# Tuning an antibody interface against ThiS

The target was the sulfur carrier protein ThiS from Mucispirillum: MNVKINGENHTFNDNITLENIIKELNITINSIVAEVNGQVITKEKFSNTVIKDNDVIELIKFVGGG

The starting antibody Fv had a heavy chain (HC) and a light chain (LC), each numbered sequentially: VH: QVQLQESGPGLVKPSETLSLTCTVSGGSISGRADAWGWIRQPPGKGLEWIGSILSEKLISYNPSLKSRVTISVDTSKNQFSLKMNSMTAADTAVYYCARLERVYDSTNGYMPLPVEGYWGQGTLVTVSS VL: QSALTQPPSVSGAPGQRVAISCTGSSANFGDGDDVHWYQQLPRTAPKLLIYGINNRPSGVPDRFSGSQSGTSASLVITGLQPEDEADYFCQSYDDSLDSYVFGTGTKVTVL

The two are predicted to dock like this:
């Protein structure tokens, strides 16, 4: 499936979670907040957030939020 | 276009609490993933980040100031505020409110940083004993 | 570590090249965190000048450039002009503090 992350296209297996995407991108999860299709997702919900085909994700370092 | 304006006292006595408000116009602080912040600059010195708000509800603080700082949001007035307890002469500074734009950082992804056009004018707060 | 280290001042004549160093630590530059640079004209708020090591926002002339290697970063101004007389601050993210960290500031004087 195709996913747009921080303005760039990526391809992942179906049913991948946001947590696993962040790990595959080698991004430190500390202080990261995600915006998925305009919805803010905090790190407590990353493992329960399943990403769908053509989702748009923005990963934001919210400094001090960790 | 978004504009920010600080309001509050310019003079605070030692040990008292500073209370500043930033009023946002030309846009809403209720916007998703918008970030807003307080930054200060002692006269003749560098900048110090105080704290930030993301999406009207997530609040973070500079760990060196966290024990005495409170940031709050009033979406009905389109304002966010700073309270800083136990003021000392070392807290004399220009206090800025700002909108923090997402700026690319190769390690951290998008990082909220203050950019041109999204700073308040700044307000000098003097702590005088 | 609470501040990045910069020289207090540098100077140059119009048309010359000046460089401003910024020294960090393993908790910021050594962890691969990018340097950003701000220009502050007298009695104004700072503005973002360079982000992500060497990217210029719209409206920033190409005579401003940046670089970063190890725990050091540099801002270079070529073709120095009178309007470049300002304070310049580097900034990064400090992983150990989970905080923005700013440099001590450098005053550029145009002779």
């Amino acid at each position: 499936m195709n996913v747009k992350i921080n303005g760039e296209n990526h391809t992942f297996n179906d049913n991948i979670t946001l947590e696993n995407i962040i790990k595959e991108l080698n991004i430190t999860i500390n202080s990261i907040v995600a915006e998925v299709n305009g919805q803010v997702i905090t790190k407590e919900k990353f493992s329960n957030t399943v990403i769908k085909d053509n989702d748009v994700i923005e990963l934001i370092k919210f400094v001090g939020g960790g | 276009q978004v504009q920010l304006q600080e309001s509050g006292p310019g003079l605070v006595k030692p040990s008292e609490t500073l209370s500043l408000t930033c009023t946002v116009s030309g846009g809403s602080i209720s916007g998703r993933a918008d970030a807003w912040g307080w930054i200060r600059q002692p006269p003749g010195k560098g900048l110090e980040w105080i704290g930030s708000i993301l999406s009207e509800k997530l609040i973070s603080y500079n760990p060196s100031l966290k024990s005495r700082v409170t940031i709050s949001v009033d979406t009905s007035k389109n304002q966010f505020s700073l309270k800083m307890n136990s003021m000392t002469a070392a807290d004399t500074a220009v206090y800025y409110c700002a909108r923090l734009e997402r700026v690319y950082d190769s390690t951290n992804g998008y990082m909220p940083l203050p950019v041109e056009g999204y700073w308040g004018q700044g307000t000098l707060v003097t702590v005088s004993s | 570590q609470s501040a990045l280290t910069q020289p207090p001042s540098v100077s140059g004549a119009p048309g010359q090249r000046v460089a401003i160093s910024c020294t960090g630590s393993s908790a910021n530059f050594g962890d691969g965190d990018d340097v950003h640079w701000y220009q502050q004209l007298p009695r104004t708020a700072p503005k973002l000048l360079i982000y992500g090591i060497n990217n210029r926002p719209s409206g920033v002339p190409d005579r401003f450039s940046g670089s970063q290697s190890g725990t050091s970063a540099s801002l270079v101004i070529t073709g120095l002009q009178p309007e470049d007389e300002a304070d310049y601050f580097c900034q990064s993210y400090d992983d150990s503090l989970d905080s923005y960290v700013f440099g001590t500031g450098t005053k550029v004087t145009v002779l």

All structures and effects on binding were computed, and none was tested experimentally.

## The HC loops and their LC neighbors

Trial 1 swapped HC glycine 109 to leucine and LC tyrosine 93 to phenylalanine. The glycine had grazed target Asn6 and Leu59, while the tyrosine lay against target Lys61 and Val63. With both applied, binding was predicted to strengthen, and both were kept. HC Leu109 reached target Ile27, Ile29 and Leu59, and LC Phe93 added target Ser31. Elsewhere, HC Ser55 gained a hydrogen bond to target Glu35, and LC Asp33 a salt bridge to target Lys61. Covering the hydrophobic patch plausibly helped, though neither swap was tested alone.

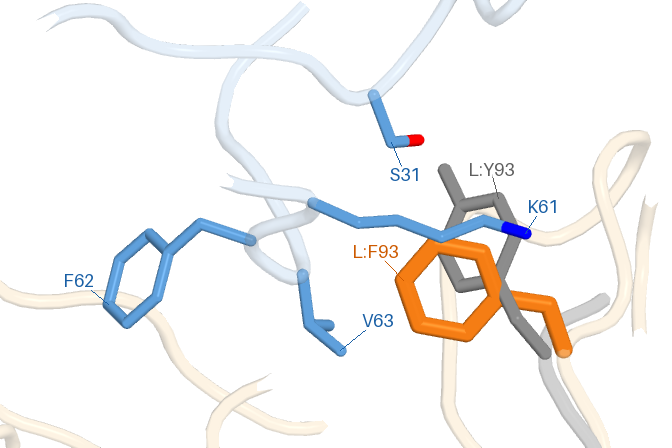
LC tyrosine 93 (gray, old) to phenylalanine (orange, new), with target Ser31, Lys61 and Val63 in blue. Throughout, dashed lines are the polar contacts of just the one model drawn; the text counts only contacts that most of the models share.

Trial 2 swapped HC leucine 58 to phenylalanine, HC leucine 109 to isoleucine, HC proline 112 to valine and LC aspartate 98 to tyrosine. Their target partners had included Val33, Leu59, Ile60 and Ser31, respectively. The antibody ended up a far weaker predicted binder than the best design so far. HC Ile109 left target Ile29 and Leu59, and LC Tyr98 lost hydrogen bonds to target Ser31 and Gly64. Either loss could have mattered.

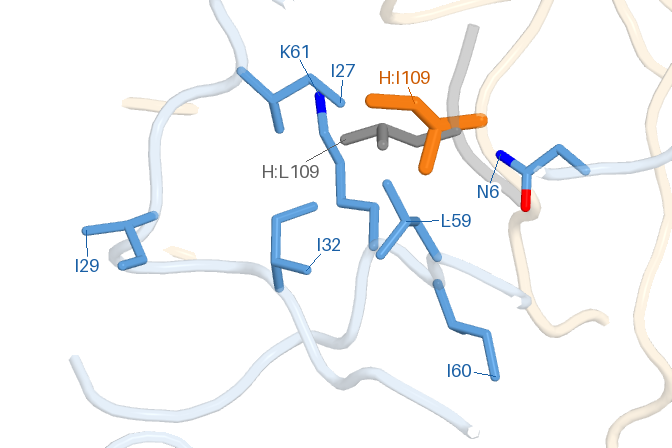
HC leucine 109 to isoleucine, with target Ile27, Ile29 and Leu59.

Trial 3 swapped HC leucine 54 to methionine and HC tyrosine 110 to arginine. The leucine had touched target Phe62, and the tyrosine target Asn6, Glu58 and Ile60. According to the model, binding decreased greatly. HC Arg110 formed a salt bridge with target Glu58, but the pose shifted and HC Arg102 lost its own bridge there, suggesting that the arginines competed.

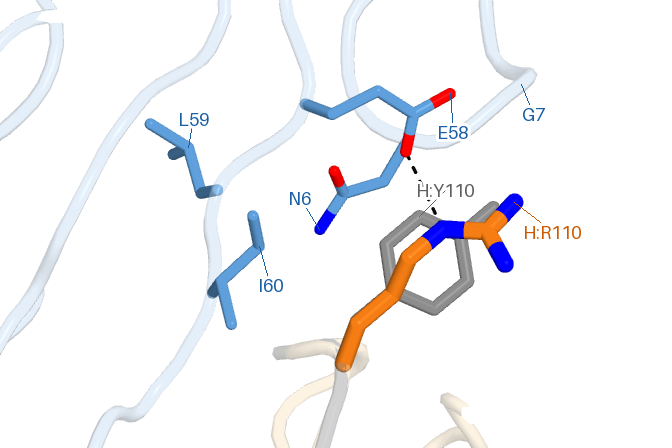
HC tyrosine 110 to arginine, with target Asn6, Glu58 and Ile60.

Trial 4 swapped HC methionine 111, which rested on target Lys61, to tryptophan. Binding was expected to weaken. The ring still met that lysine, and LC Asp95 even gained a salt bridge to it, so the contacts left the decline unexplained.

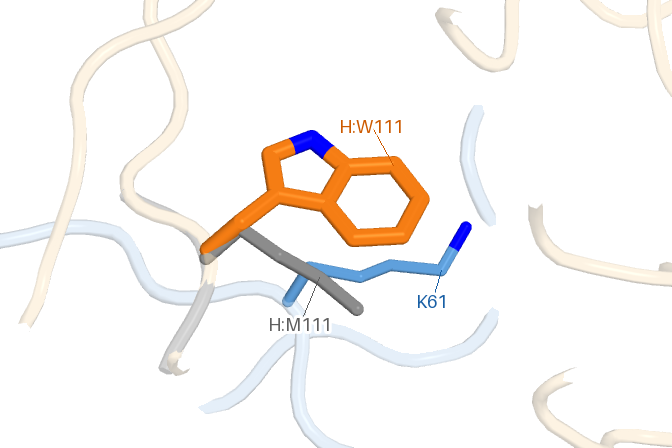
HC methionine 111 to tryptophan, with target Lys61.

## Around target Phe62 and Val63

Trial 5 swapped HC serine 55 to methionine, HC leucine 58 to phenylalanine, HC serine 60 to isoleucine and LC tyrosine 100 to phenylalanine. The serines had hydrogen-bonded to target Glu35 and the Val63 backbone, respectively; the leucine had touched target Phe62, and the tyrosine Val63. The result was a much weaker modeled binder. Both hydrogen bonds vanished, and HC Phe58 lost target Phe62. Nonpolar side chains probably could not make up for the serine hydroxyls.

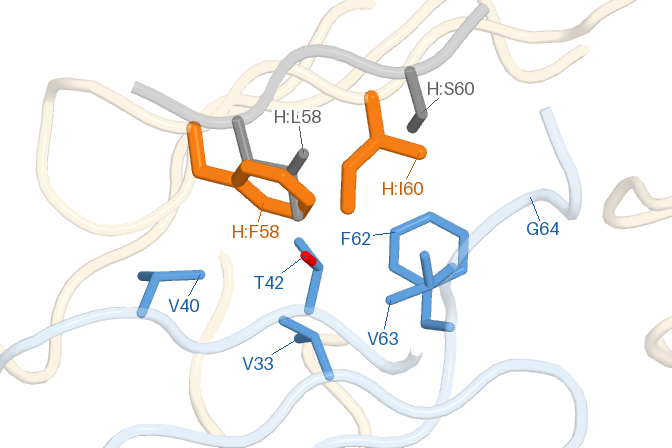
HC leucine 58 to phenylalanine and serine 60 to isoleucine, with target Val33, Phe62 and Val63.

Trial 6 swapped HC leucine 54 to phenylalanine and HC leucine 58 to histidine. Both had touched target Phe62, the latter also Val33, Val40 and Thr42. In the model, binding decreased. HC Phe54 moved onto target Val33, Val40 and Ile60, while HC His58 only skimmed the surface, perhaps being too polar for this patch.

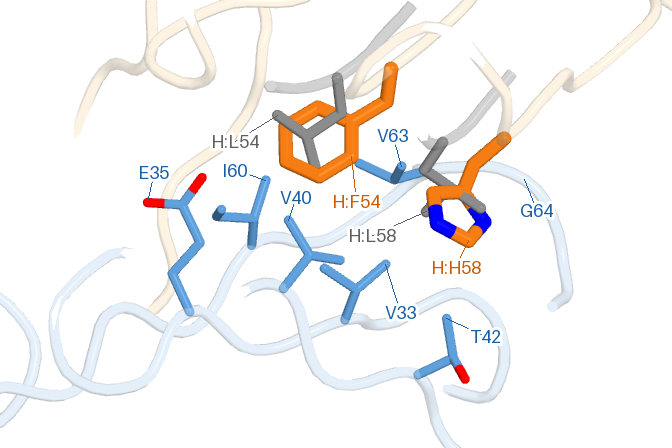
HC leucine 54 to phenylalanine and leucine 58 to histidine, with target Val33, Val40 and Thr42.

Trial 7 swapped LC tyrosine 100, which leaned on target Val63, to asparagine. Binding was predicted to stay about the same, and the tyrosine was retained. The asparagine hardly reached the valine, so that contact may have contributed little, or a new one between HC Arg32 and target Gly38 compensated.

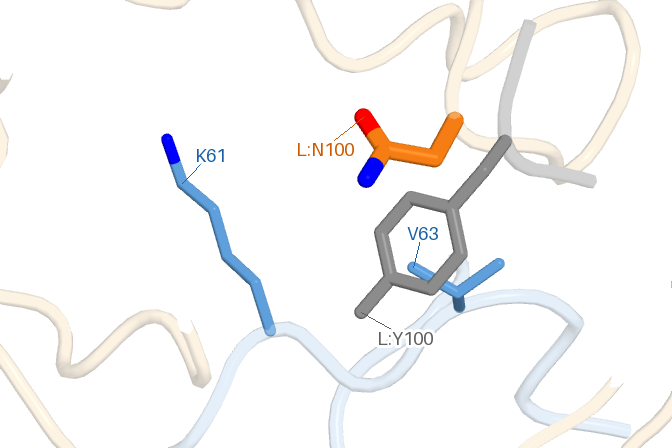
LC tyrosine 100 to asparagine, with target Lys61 and Val63.

Trial 8 swapped HC isoleucine 53 to leucine and HC serine 60 to valine. The isoleucine had brushed target Phe62, and the serine had bonded to the target's Val63 backbone. The design came out a far weaker predicted binder. HC Leu53 made no lasting contact, and HC Val60 touched target Phe62 and Gly64 without that bond. As in trial 5, the missing hydroxyl was a plausible cause.

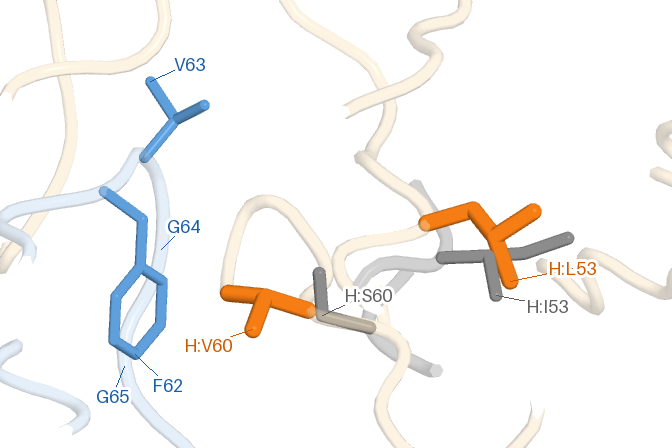
HC serine 60 to valine and isoleucine 53 to leucine, with target Phe62, Val63 and Gly64.

## The target's glutamates and Lys61

Trial 9 swapped HC serine 52 to tyrosine and HC arginine 102 to isoleucine. The serine had touched target Phe62, and the arginine had formed salt bridges with target Glu35 and Glu58. Computed binding fell sharply. No reliable placement on the target emerged, so crowding and lost charge pairing remained guesses.

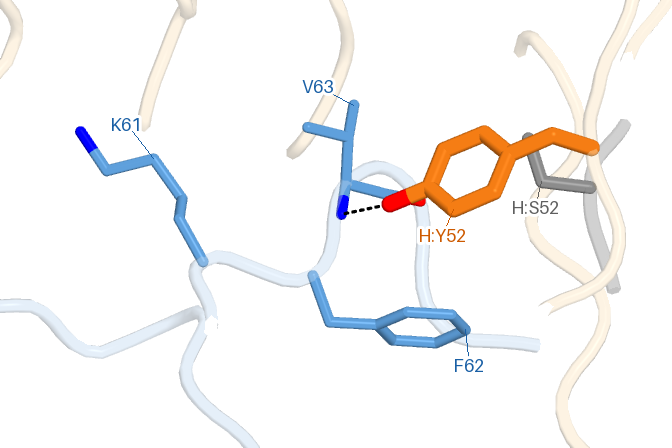
HC serine 52 to tyrosine, with target Lys61, Phe62 and Val63.

Trial 10 swapped only HC arginine 102, the partner of those glutamates, to glutamine. The hold on the target was predicted to weaken. The glutamine lost the salt bridges and merely grazed target Ile60, suggesting that this acidic spot needed a positive charge.

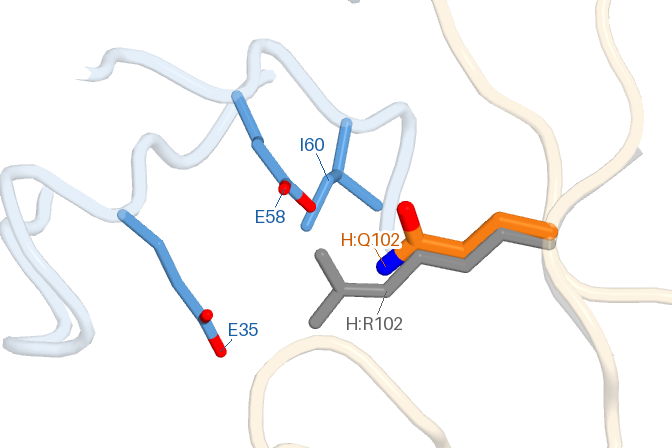
HC arginine 102 to glutamine, with target Glu35, Glu58 and Ile60.

Trial 11 swapped HC methionine 111, still against target Lys61, to isoleucine. This gave a stronger predicted binder, which became the best design so far. The unchanged contacts offered no explanation. A compact, branched side chain may have steadied the loop in a way that methionine and tryptophan did not.

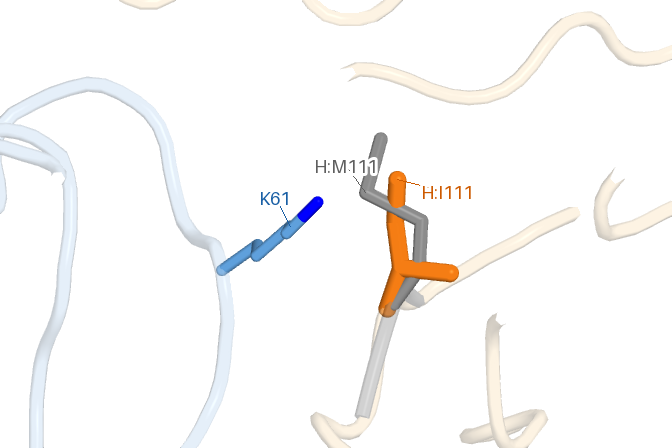
HC methionine 111 to isoleucine, with target Lys61.

Trial 12 swapped HC leucine 54 to alanine and HC isoleucine 111 to tryptophan. They had touched target Phe62 and Lys61, respectively. According to the model, binding dropped steeply. Those contacts survived, but HC Ser52, Ser55 and Leu58 each lost a target partner. Alanine may have left its neighbors unsupported, and tryptophan had already fared poorly alone.

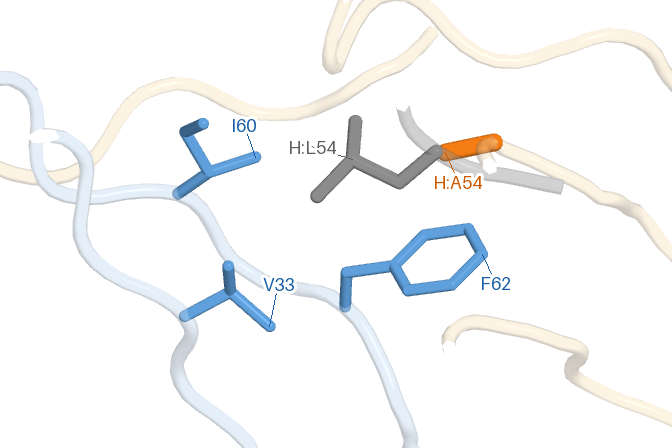
HC leucine 54 to alanine, with target Val33, Ile60 and Phe62.

## The third HC loop along the target strand

Trial 13 swapped HC asparagine 108, whose backbone hydrogen-bonded to target Asn6, to serine. Binding was expected to weaken. That bond persisted, but HC Asp105 lost a salt bridge to target Lys61, hinting that asparagine helped shape the loop.

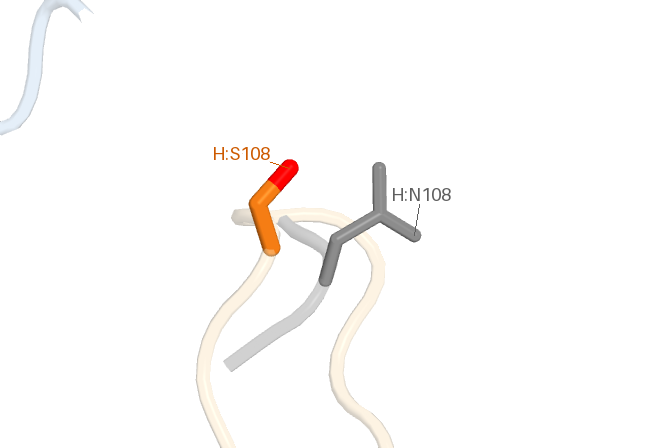
HC asparagine 108 to serine.

Trial 14 swapped HC tyrosine 110 to glutamate, LC glycine 32 to proline, LC serine 99 to threonine and LC tyrosine 100 to histidine. HC Tyr110 had paired backbones with target Leu59 and Lys61, the glycine had bonded to that lysine, and the others had bordered target Val63. The antibody ended up a weaker predicted binder. The pose shifted, and of the new residues only LC His100 held steady contact, at target Gly64 and Gly65. Target Glu58 may have repelled the glutamate.

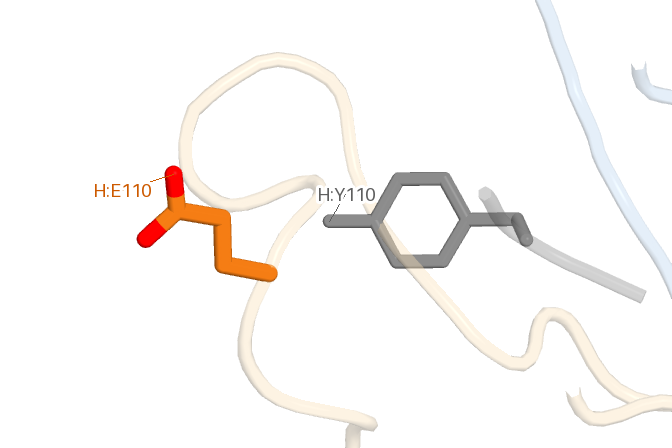
HC tyrosine 110 to glutamate.

Trial 15 made four HC swaps: alanine 33 to serine, isoleucine 59 to proline, tyrosine 110 to phenylalanine and proline 112 to leucine. The alanine had grazed target Glu35, the isoleucine had no stable partner, and the other two had touched target Ile60. Modeled binding increased, and all four were kept. HC Phe110 retained the backbone pairing and added packing against target Leu59, while HC Leu112 also reached target Phe62. HC Ser33 and Pro59 made little or no contact. Broader hydrophobic coverage was a likely reason, though no swap was isolated.

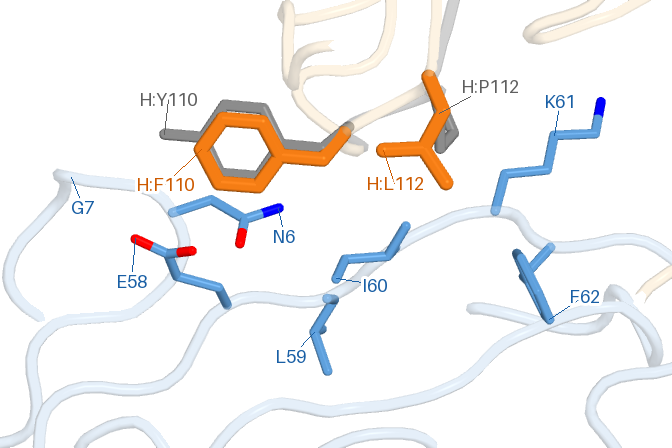
HC tyrosine 110 to phenylalanine and proline 112 to leucine, with target Leu59, Ile60 and Phe62.

Trial 16 also made four HC swaps: leucine 58 to phenylalanine, tyrosine 61 to phenylalanine, phenylalanine 110 to tyrosine and leucine 112 to alanine. Both leucines had touched target Phe62, the tyrosine had brushed target Val63, and the phenylalanine had covered target Leu59. Binding was predicted to weaken greatly. HC Phe58 lost target Val33 and Phe62, HC Tyr110 no longer packed against target Leu59, and HC Ala112 fell out of contact. Thinner hydrophobic coverage probably contributed.

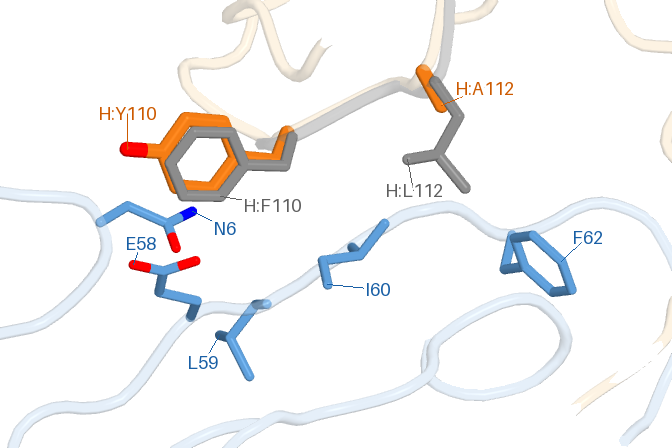
HC phenylalanine 110 to tyrosine and leucine 112 to alanine, with target Leu59, Ile60 and Phe62.

## The whole interface

The overall best design came from trial 15 and also carried the swaps from trials 1 and 11: VH: QVQLQESGPGLVKPSETLSLTCTVSGGSISGRSDAWGWIRQPPGKGLEWIGSILSEKLPSYNPSLKSRVTISVDTSKNQFSLKMNSMTAADTAVYYCARLERVYDSTNLFILLPVEGYWGQGTLVTVSS VL: QSALTQPPSVSGAPGQRVAISCTGSSANFGDGDDVHWYQQLPRTAPKLLIYGINNRPSGVPDRFSGSQSGTSASLVITGLQPEDEADYFCQSFDDSLDSYVFGTGTKVTVL

It was predicted to bind far better than the starting antibody, with moderate confidence in its modeled interface.

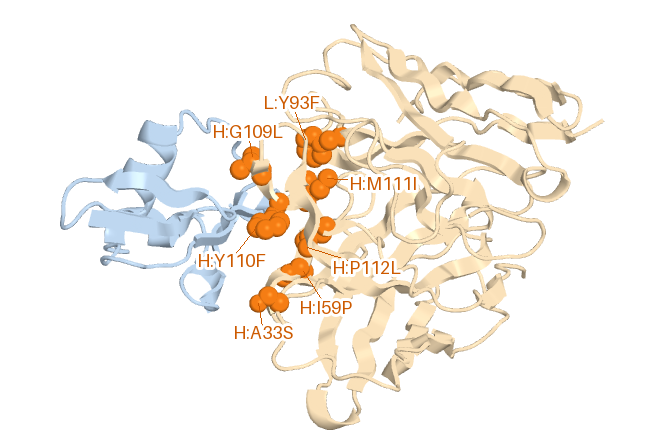
The final complex, with the target pale blue, the binder pale orange and the changed side chains as orange spheres.

The predictions favored a hydrophobic HC loop along target Leu59 to Phe62: leucines at 109 and 112, an aromatic residue at 110 with its backbone pairing intact, and isoleucine at 111. They also favored a positive HC Arg102 facing target Glu35 and Glu58, and asparagine at HC 108. Around target Phe62 and Val63, the preferred designs kept leucines at HC 54 and 58 and a small hydrogen-bonding serine at HC 60. On the LC, they had Phe93 against target Val63 and Asp98 bonded to target Ser31, while position 100 tolerated asparagine.

The predictions argued against removing the charge at HC 102 or placing tryptophan at HC 111. Less directly, since these swaps came in groups, they disfavored charged residues at HC 110, rings at HC 58 and nonpolar replacements for HC Ser60.